Biochemist: The target is an aminoalkylphosphonic acid N-acetyltransferase from Bacillaceae: MEIREYDSADLIQFSGLISELGYPTSDEEMEIRMKRIESNSNYYTFVAVKNKNLLGMIGVTLHTTYTNNDVKVQITSLVTKTEYRGQGIAKALIKYVEEWSLSLGSNFIYLLSGISEERGKAHKLYKSLGYDITGYRFVKRF

The starting minibinder is: FRLADYGFSPELEEFVEARLAKLVIDARFESSLPGGRPYDPAEIEEVQRRFAERVAALGNPTSEEFDAAYRRAKDEVRRLAQ

Co-folded model of the target and the binder:
């Protein structure tokens, strides 16, 4: 299994992976989103690949703060293909981003997770990797 | 070098600029791996310049052509780190 940066050749499999998560997306819609994402140097997309199959992805965003010079890394998406769940792919993707973050001088990774029952598995995974819960997400839609 | 000197369209310049920034981060990551050589900003700037030149030579590249140029630049970064 190899973890590497997303490439436009991955588009079709990547679109299928996102659709499996319950966010139906056409290849055309995904292409537009990826162009927007890839035009921004703060956005990074990594894929886990085995035998030319996309098994999962992790998306991250780099943030700067008003209070110090530290760069903070936000995990914005983490998806594993349904038939490959339970094989440590999500853990491998998270560990890759942790090492990658350290290499750029960051020791602060965070994510925003919902409180639903469906997120319970994700919460257990992050806790097992040493992540702590430290706050709330406030949302307003207009 | 100056990215503005290459005459890219505004849209293409955004893609190139984003990749130039990513090459610096790639260099730091490659240098951090076991056996990696220390990061050298001057060597990475030369990789960045060659990447910009390759994209300029393509004119209006397809996504595949652009990504191929970027992959070549990443390979150059990796070789510098070895």
């Amino acid at each position: 299994m190899e973890i590497r940066e997303y490439d436009s050749a991955d588009l079709i499999q990547f679109s299928g992976l996102i659709s499996e998560l319950g966010y139906p997306t056409s290849d055309e819609e995904m292409e537009i989103r990826m162009k927007r994402i890839e035009s921004n140097s703060n956005y990074y997309t990594f894929v886990a690949v085995k035998n030319k199959n996309l098994l999962g992805m992790i998306g991250v965003t780099l943030h700067t703060t008003y209070t110090n010079n530290d760069v903070k890394v936000q995990i914005t998406s983490l998806v594993t293909k349904t038939e490959y769940r339970g094989q440590g792919i999500a853990k491998a993707l998270i560990k890759y981003v942790e090492e990658w973050s350290l290499s750029l001088g960051s020791n602060f990774i965070y994510l925003l997770s919902g409180i639903s029952e469906e997120r319970g598995k994700a919460h257990k995974l992050y806790k097992s990797l040493g992540y702590d819960i430290t706050g709330y997400r406030f949302v307003k839609r207009f | 070098f100056r990215l503005a000197d290459y005459g890219f369209s505004p849209e293409l310049e955004e893609f190139v600029e984003a990749r130039l920034a990513k090459l610096v981060i790639d260099a730091r990551f490659e240098s951090s791996l076991p056996g990696g050589r220390p990061y050298d900003p001057a060597e990475i700037e030369e990789v960045q310049r060659r990447f910009a030149e390759r994209v300029a030579a393509l004119g209006n590249p397809t996504s595949e052509e652009f990504d191929a140029a970027y992959r070549r630049a990443k390979d150059e970064v990796r070789r510098l780190a070895q």

All structures and binding effects here, however plausible, are computed rather than measured. What does changing the binder's isoleucine 25 to asparagine do?

Structural biologist: The predicted effect is positive, so this becomes the parent sequence. On helix 1, Ile25 rests against target Tyr44, Trp100 and Leu104. Asparagine keeps the Leu104 contact and hydrogen-bonds to Tyr44, which probably explains the gain.

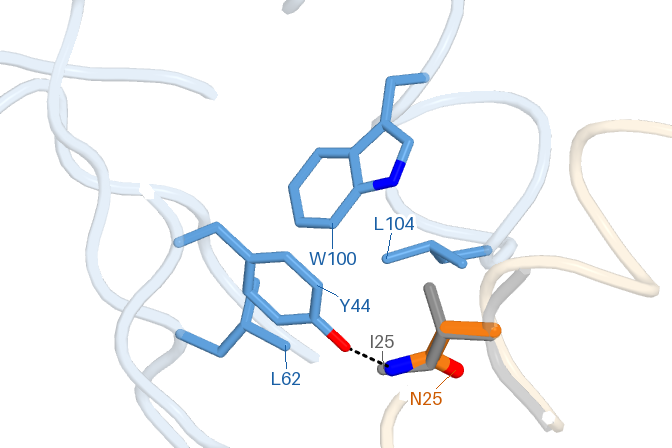
Isoleucine 25 (old, gray) to asparagine (new, orange), with target Tyr44, Trp100 and Leu104 in blue. Throughout, dashed lines are the polar contacts of just the one model drawn; the discussion ignores those that don't recur across predictions.

Biochemist: And asparagine 25 to aspartate, arginine 28 to alanine and serine 32 to asparagine?

Structural biologist: That variant ranks far lower and cannot be placed reliably. The original residues meet target Tyr44, Ser103 and Leu104, but no single edit can be blamed.

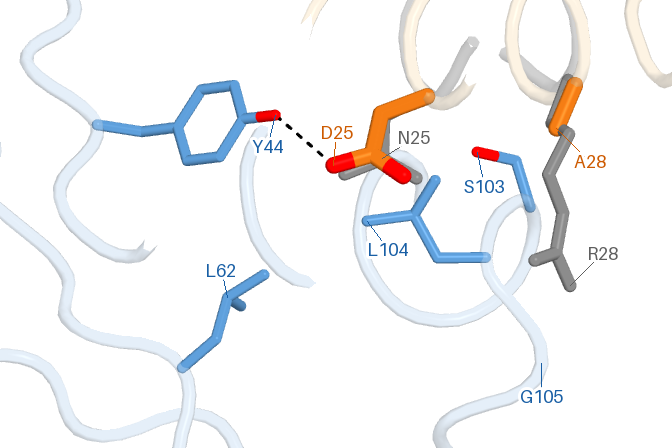
Asparagine 25 to aspartate and arginine 28 to alanine, near target Tyr44 and Leu104.

Biochemist: What about arginine 28 to glutamate?

Structural biologist: It is predicted to be damaging. Arg28 lies against target Leu104 and hydrogen-bonds to its backbone. Glutamate, shorter and unable to donate that bond, only grazes Ser103 and Leu104.

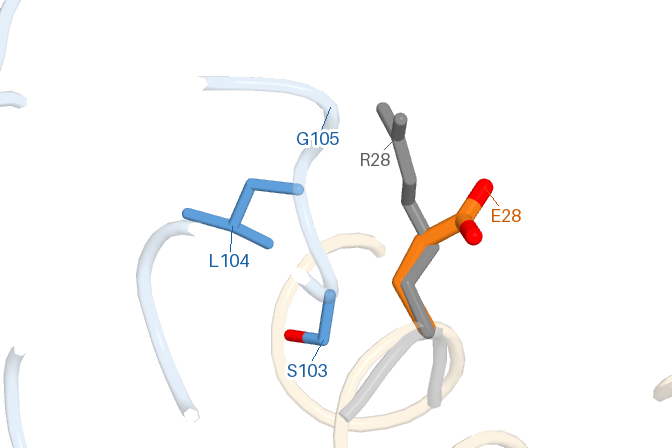
Arginine 28 to glutamate, beside target Ser103 and Leu104.

Biochemist: Lysine 22 to glutamine?

Structural biologist: It ranks lower. Glutamine keeps the hydrogen bond to target Tyr43's backbone and adds one to Ser41's. However, target Glu5 loses both this salt bridge and its hydrogen bond with binder Tyr70, which may outweigh that.

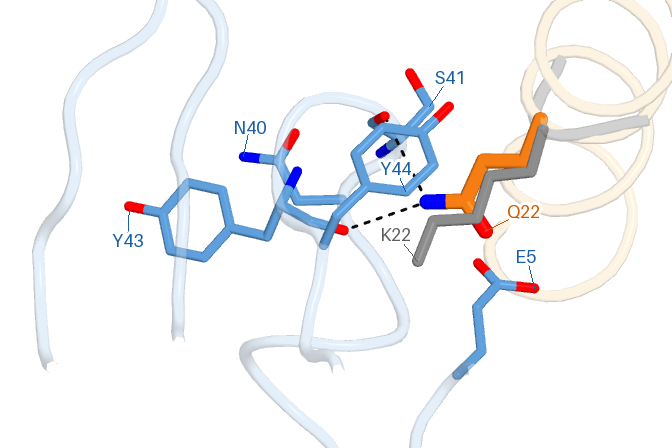
Lysine 22 to glutamine, among target Glu5, Ser41 and Tyr43.

Biochemist: Alanine 18 to lysine, with arginine 28 to phenylalanine?

Structural biologist: By the model, this is far less likely to bind, and no dependable pose emerges. Ala18 sits against target Ser39 and Ser41, where lysine may not fit, while phenylalanine cannot reproduce Arg28's hydrogen bond. Either could matter.

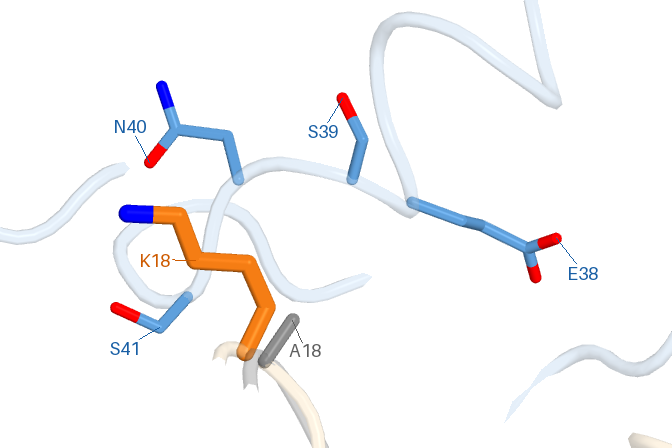
Alanine 18 to lysine, facing target Ser39 and Ser41.

Biochemist: Alanine 21 to serine, asparagine 25 to proline and arginine 28 to isoleucine?

Structural biologist: The predicted effect is negative. Position 21 still just brushes target Ser41, but the hydrogen bonds to Tyr44 and Leu104 disappear. Proline may also distort helix 1.

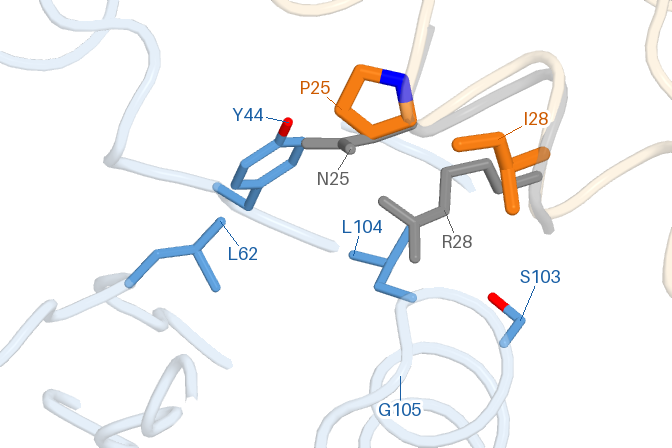
Asparagine 25 to proline and arginine 28 to isoleucine, near target Tyr44 and Leu104.

Biochemist: Aspartate 26 to arginine, with arginine 28 to lysine?

Structural biologist: This is a better predicted binder and becomes the parent sequence. Asp26 has no lasting contact, whereas Arg26 forms a salt bridge with target Glu5 and lies against Trp100. Lys28 keeps touching target Leu104 without the hydrogen bond, and binder Lys22 loses its salt bridge. Removing an acid near Glu5 may help, though neither edit is isolated.

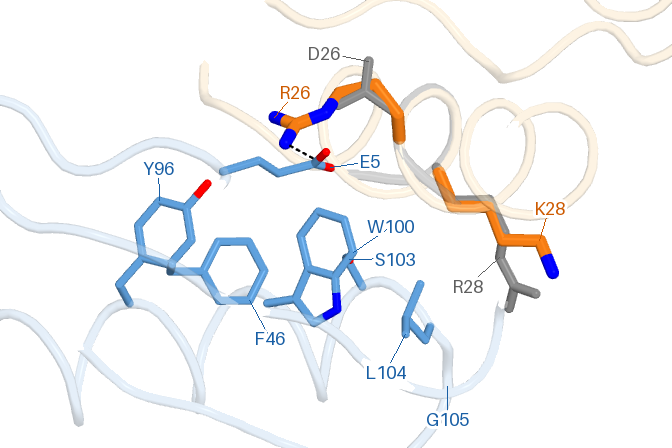
Aspartate 26 to arginine and arginine 28 to lysine, with target Glu5, Trp100 and Leu104.

Biochemist: How does asparagine 25 to methionine fare?

Structural biologist: It is a poorer predicted binder. Methionine touches target Tyr44 and Leu104 but, like isoleucine, lacks the hydrogen bond to Tyr44, suggesting that hydrophobic contact is no substitute.

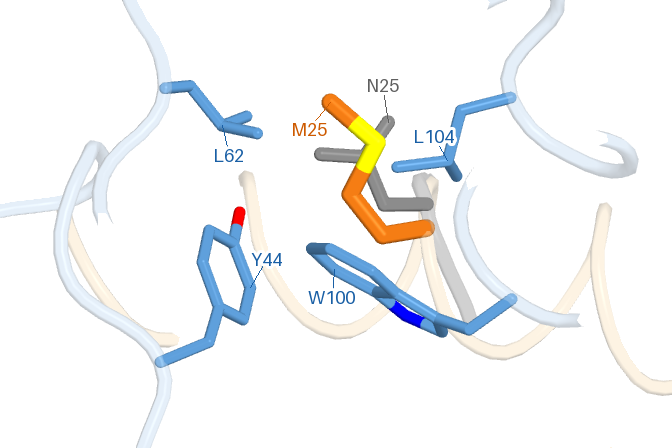
Asparagine 25 to methionine, beside target Tyr44 and Leu104.

Biochemist: Phenylalanine 15 to leucine?

Structural biologist: It is predicted to be tolerated, ranking about level, and the parent sequence stays. The ring spans target Lys35, Glu38 and Ser39, while leucine reaches only Ser39, so the extra contacts apparently add little.

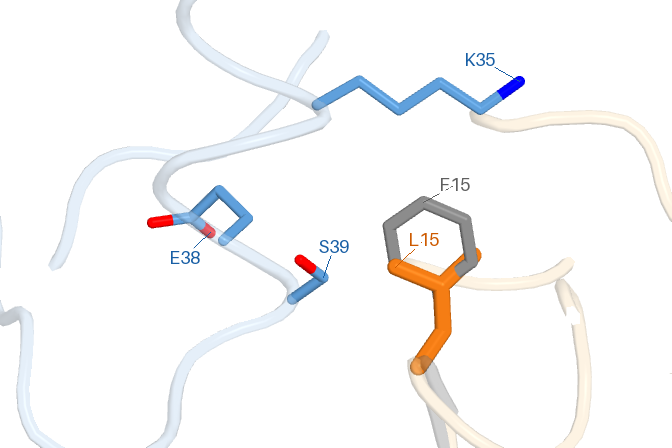
Phenylalanine 15 to leucine, against target Lys35, Glu38 and Ser39.

Biochemist: Glutamate 14 to asparagine, aspartate 67 to leucine and lysine 74 to threonine?

Structural biologist: The predicted effect is strongly negative. On helix 3, Leu67 loses the hydrogen bonds to target Ser8, and Thr74 the salt bridge to Glu5. On helix 1, Asn14 scarcely reaches target Ser39. The polar losses plausibly dominate, but their shares are unknown.

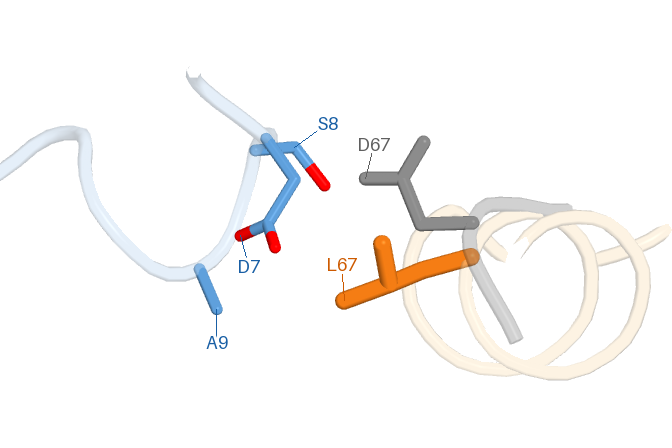
Aspartate 67 to leucine, near target Asp7 and Ser8.

Biochemist: And arginine 19 to proline?

Structural biologist: It ranks far lower. Arg19 holds target Glu38 through a salt bridge and a backbone hydrogen bond. Proline makes neither and probably strains helix 1.

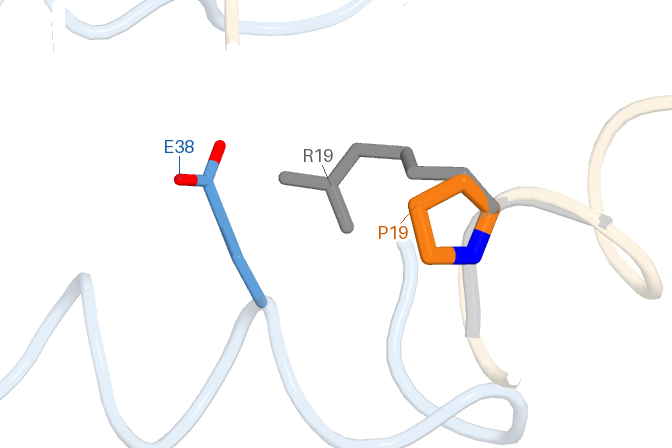
Arginine 19 to proline, opposite target Glu38.

Biochemist: Arginine 26 to phenylalanine?

Structural biologist: This is predicted to be advantageous and is carried forward. The contacts don't explain why: phenylalanine gives up the salt bridge to target Glu5 and the contact with Trp100, and merely skims Glu5.

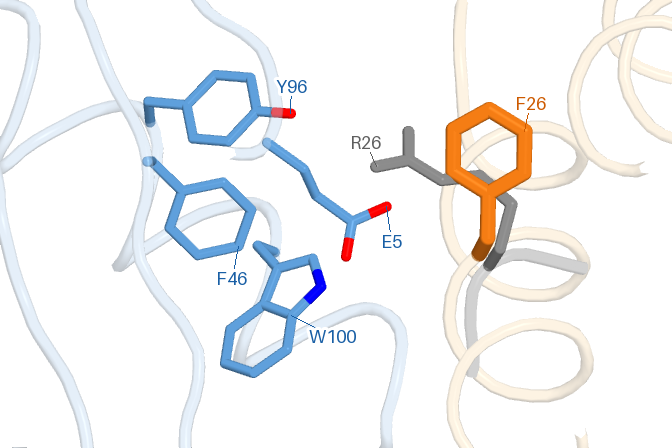
Arginine 26 to phenylalanine, near target Glu5 and Trp100.

Biochemist: Alanine 18 to aspartate, phenylalanine 26 to tryptophan and serine 32 to lysine?

Structural biologist: That variant is a much poorer predicted binder, despite added contacts. Asp18 hydrogen-bonds to target Ser41's backbone, Trp26 engages target Glu5 and Phe46, and Lys32 leans on target Ser103. Burying a charge at position 18 might be costly, but the cause is unresolved.

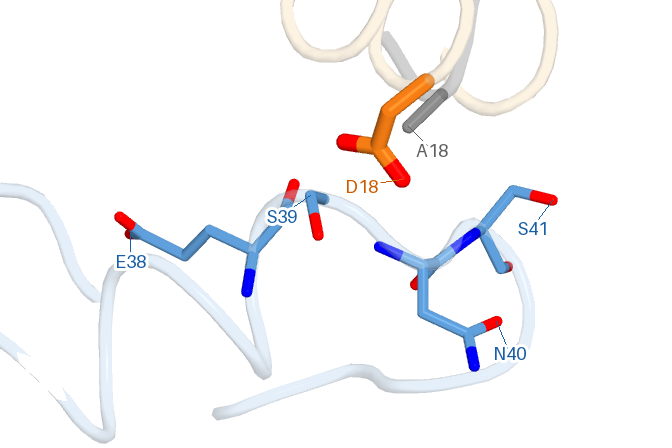
Alanine 18 to aspartate, facing target Ser39, Asn40 and Ser41.

Biochemist: What about aspartate 40 to threonine?

Structural biologist: The model finds it far less likely to bind, with no trustworthy pose. Binder Asp40 lies in a loop with no persistent target contact, so the interface offers no explanation. Perhaps it supports the binder's fold.

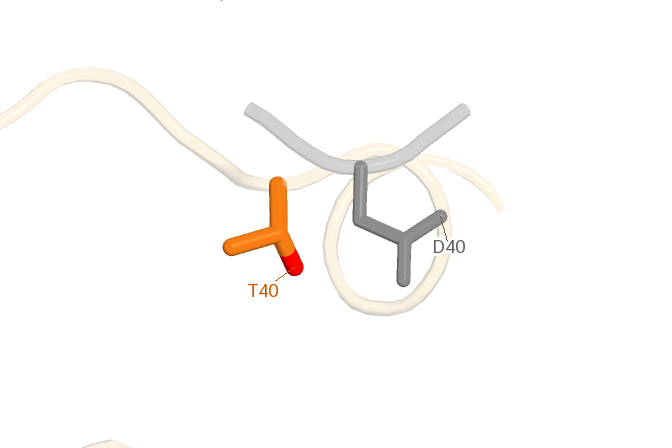
Aspartate 40 to threonine, with no target residue close enough to draw.

Biochemist: Glutamate 14 to glutamine, phenylalanine 29 to tryptophan and leucine 33 to glutamine?

Structural biologist: This ranks higher and becomes the parent sequence. Gln14 still meets target Ser39, and loop position 33 stays out of contact. Trp29 covers target Tyr96, Glu99 and Trp100 as phenylalanine does, but loses Ser103. Its larger ring may suit that aromatic patch, though no edit earns sole credit.

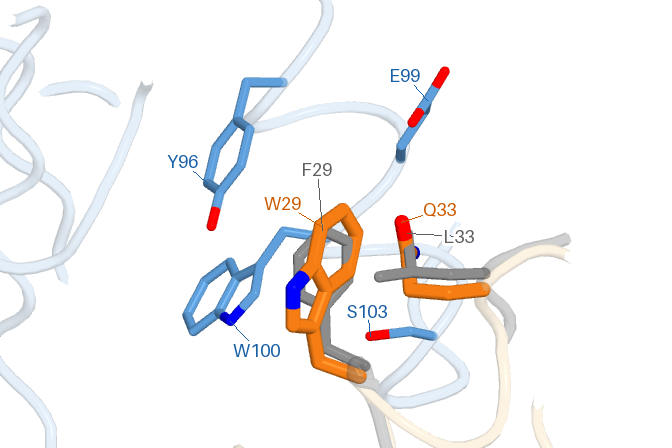
Phenylalanine 29 to tryptophan and leucine 33 to glutamine, with target Tyr96, Glu99 and Trp100.

Biochemist: Arginine 19 to tryptophan, with asparagine 25 to aspartate?

Structural biologist: The pair is predicted to be very damaging, leaving the placement uncertain. Tryptophan cannot form Arg19's salt bridge with target Glu38, and aspartate puts a charge where a neutral amide bonds to target Tyr44. Both may contribute.

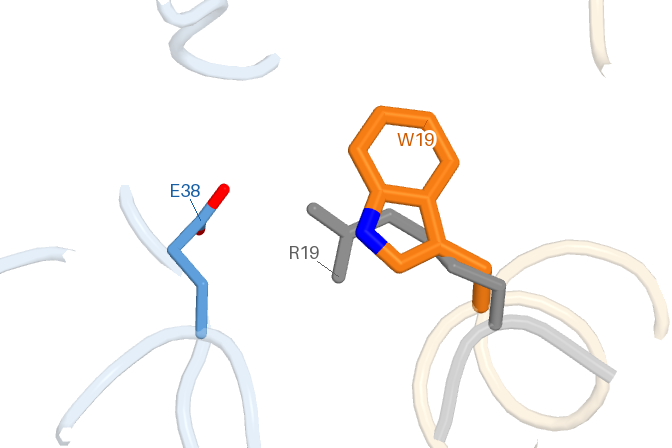
Arginine 19 to tryptophan, overlaid on the parent's pose beside target Glu38.

Biochemist: Which design comes out best overall?

Structural biologist: The one carrying Gln14, Asn25, Phe26, Lys28, Trp29 and Gln33. It ranks far higher than the start, with a confidently predicted interface: FRLADYGFSPELEQFVEARLAKLVNFAKWESSQPGGRPYDPAEIEEVQRRFAERVAALGNPTSEEFDAAYRRAKDEVRRLAQ

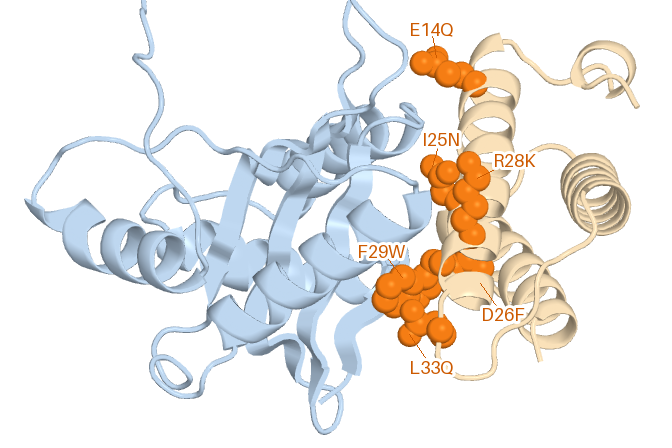
The final complex, with the target pale blue, the binder pale orange and side chains differing from the start as orange spheres.

Biochemist: So what does this target want from a binder?

Structural biologist: Along helix 1, the predictions favor arginine at 19 for target Glu38, lysine at 22 beside target Tyr43 and Tyr44, and a neutral amide at 25 to hydrogen-bond with Tyr44. Phenylalanine or leucine serves at 15, and phenylalanine is preferred at 26 for unclear reasons. Less directly, they favor a small residue at 18, a long basic one at 28 against target Leu104, and a large aromatic at 29 against target Tyr96 and Trp100.

On helix 3, the favored design keeps polar partners: Asp67 for target Ser8, Arg71 for target Asp7, and Tyr70 and Lys74 for target Glu5. The predictions disfavor hydrophobic residues at 25, glutamate at 28, proline at 19 and threonine in place of the binder's Asp40. Charges at 18 or 25 also look risky, although that evidence comes only from combined edits.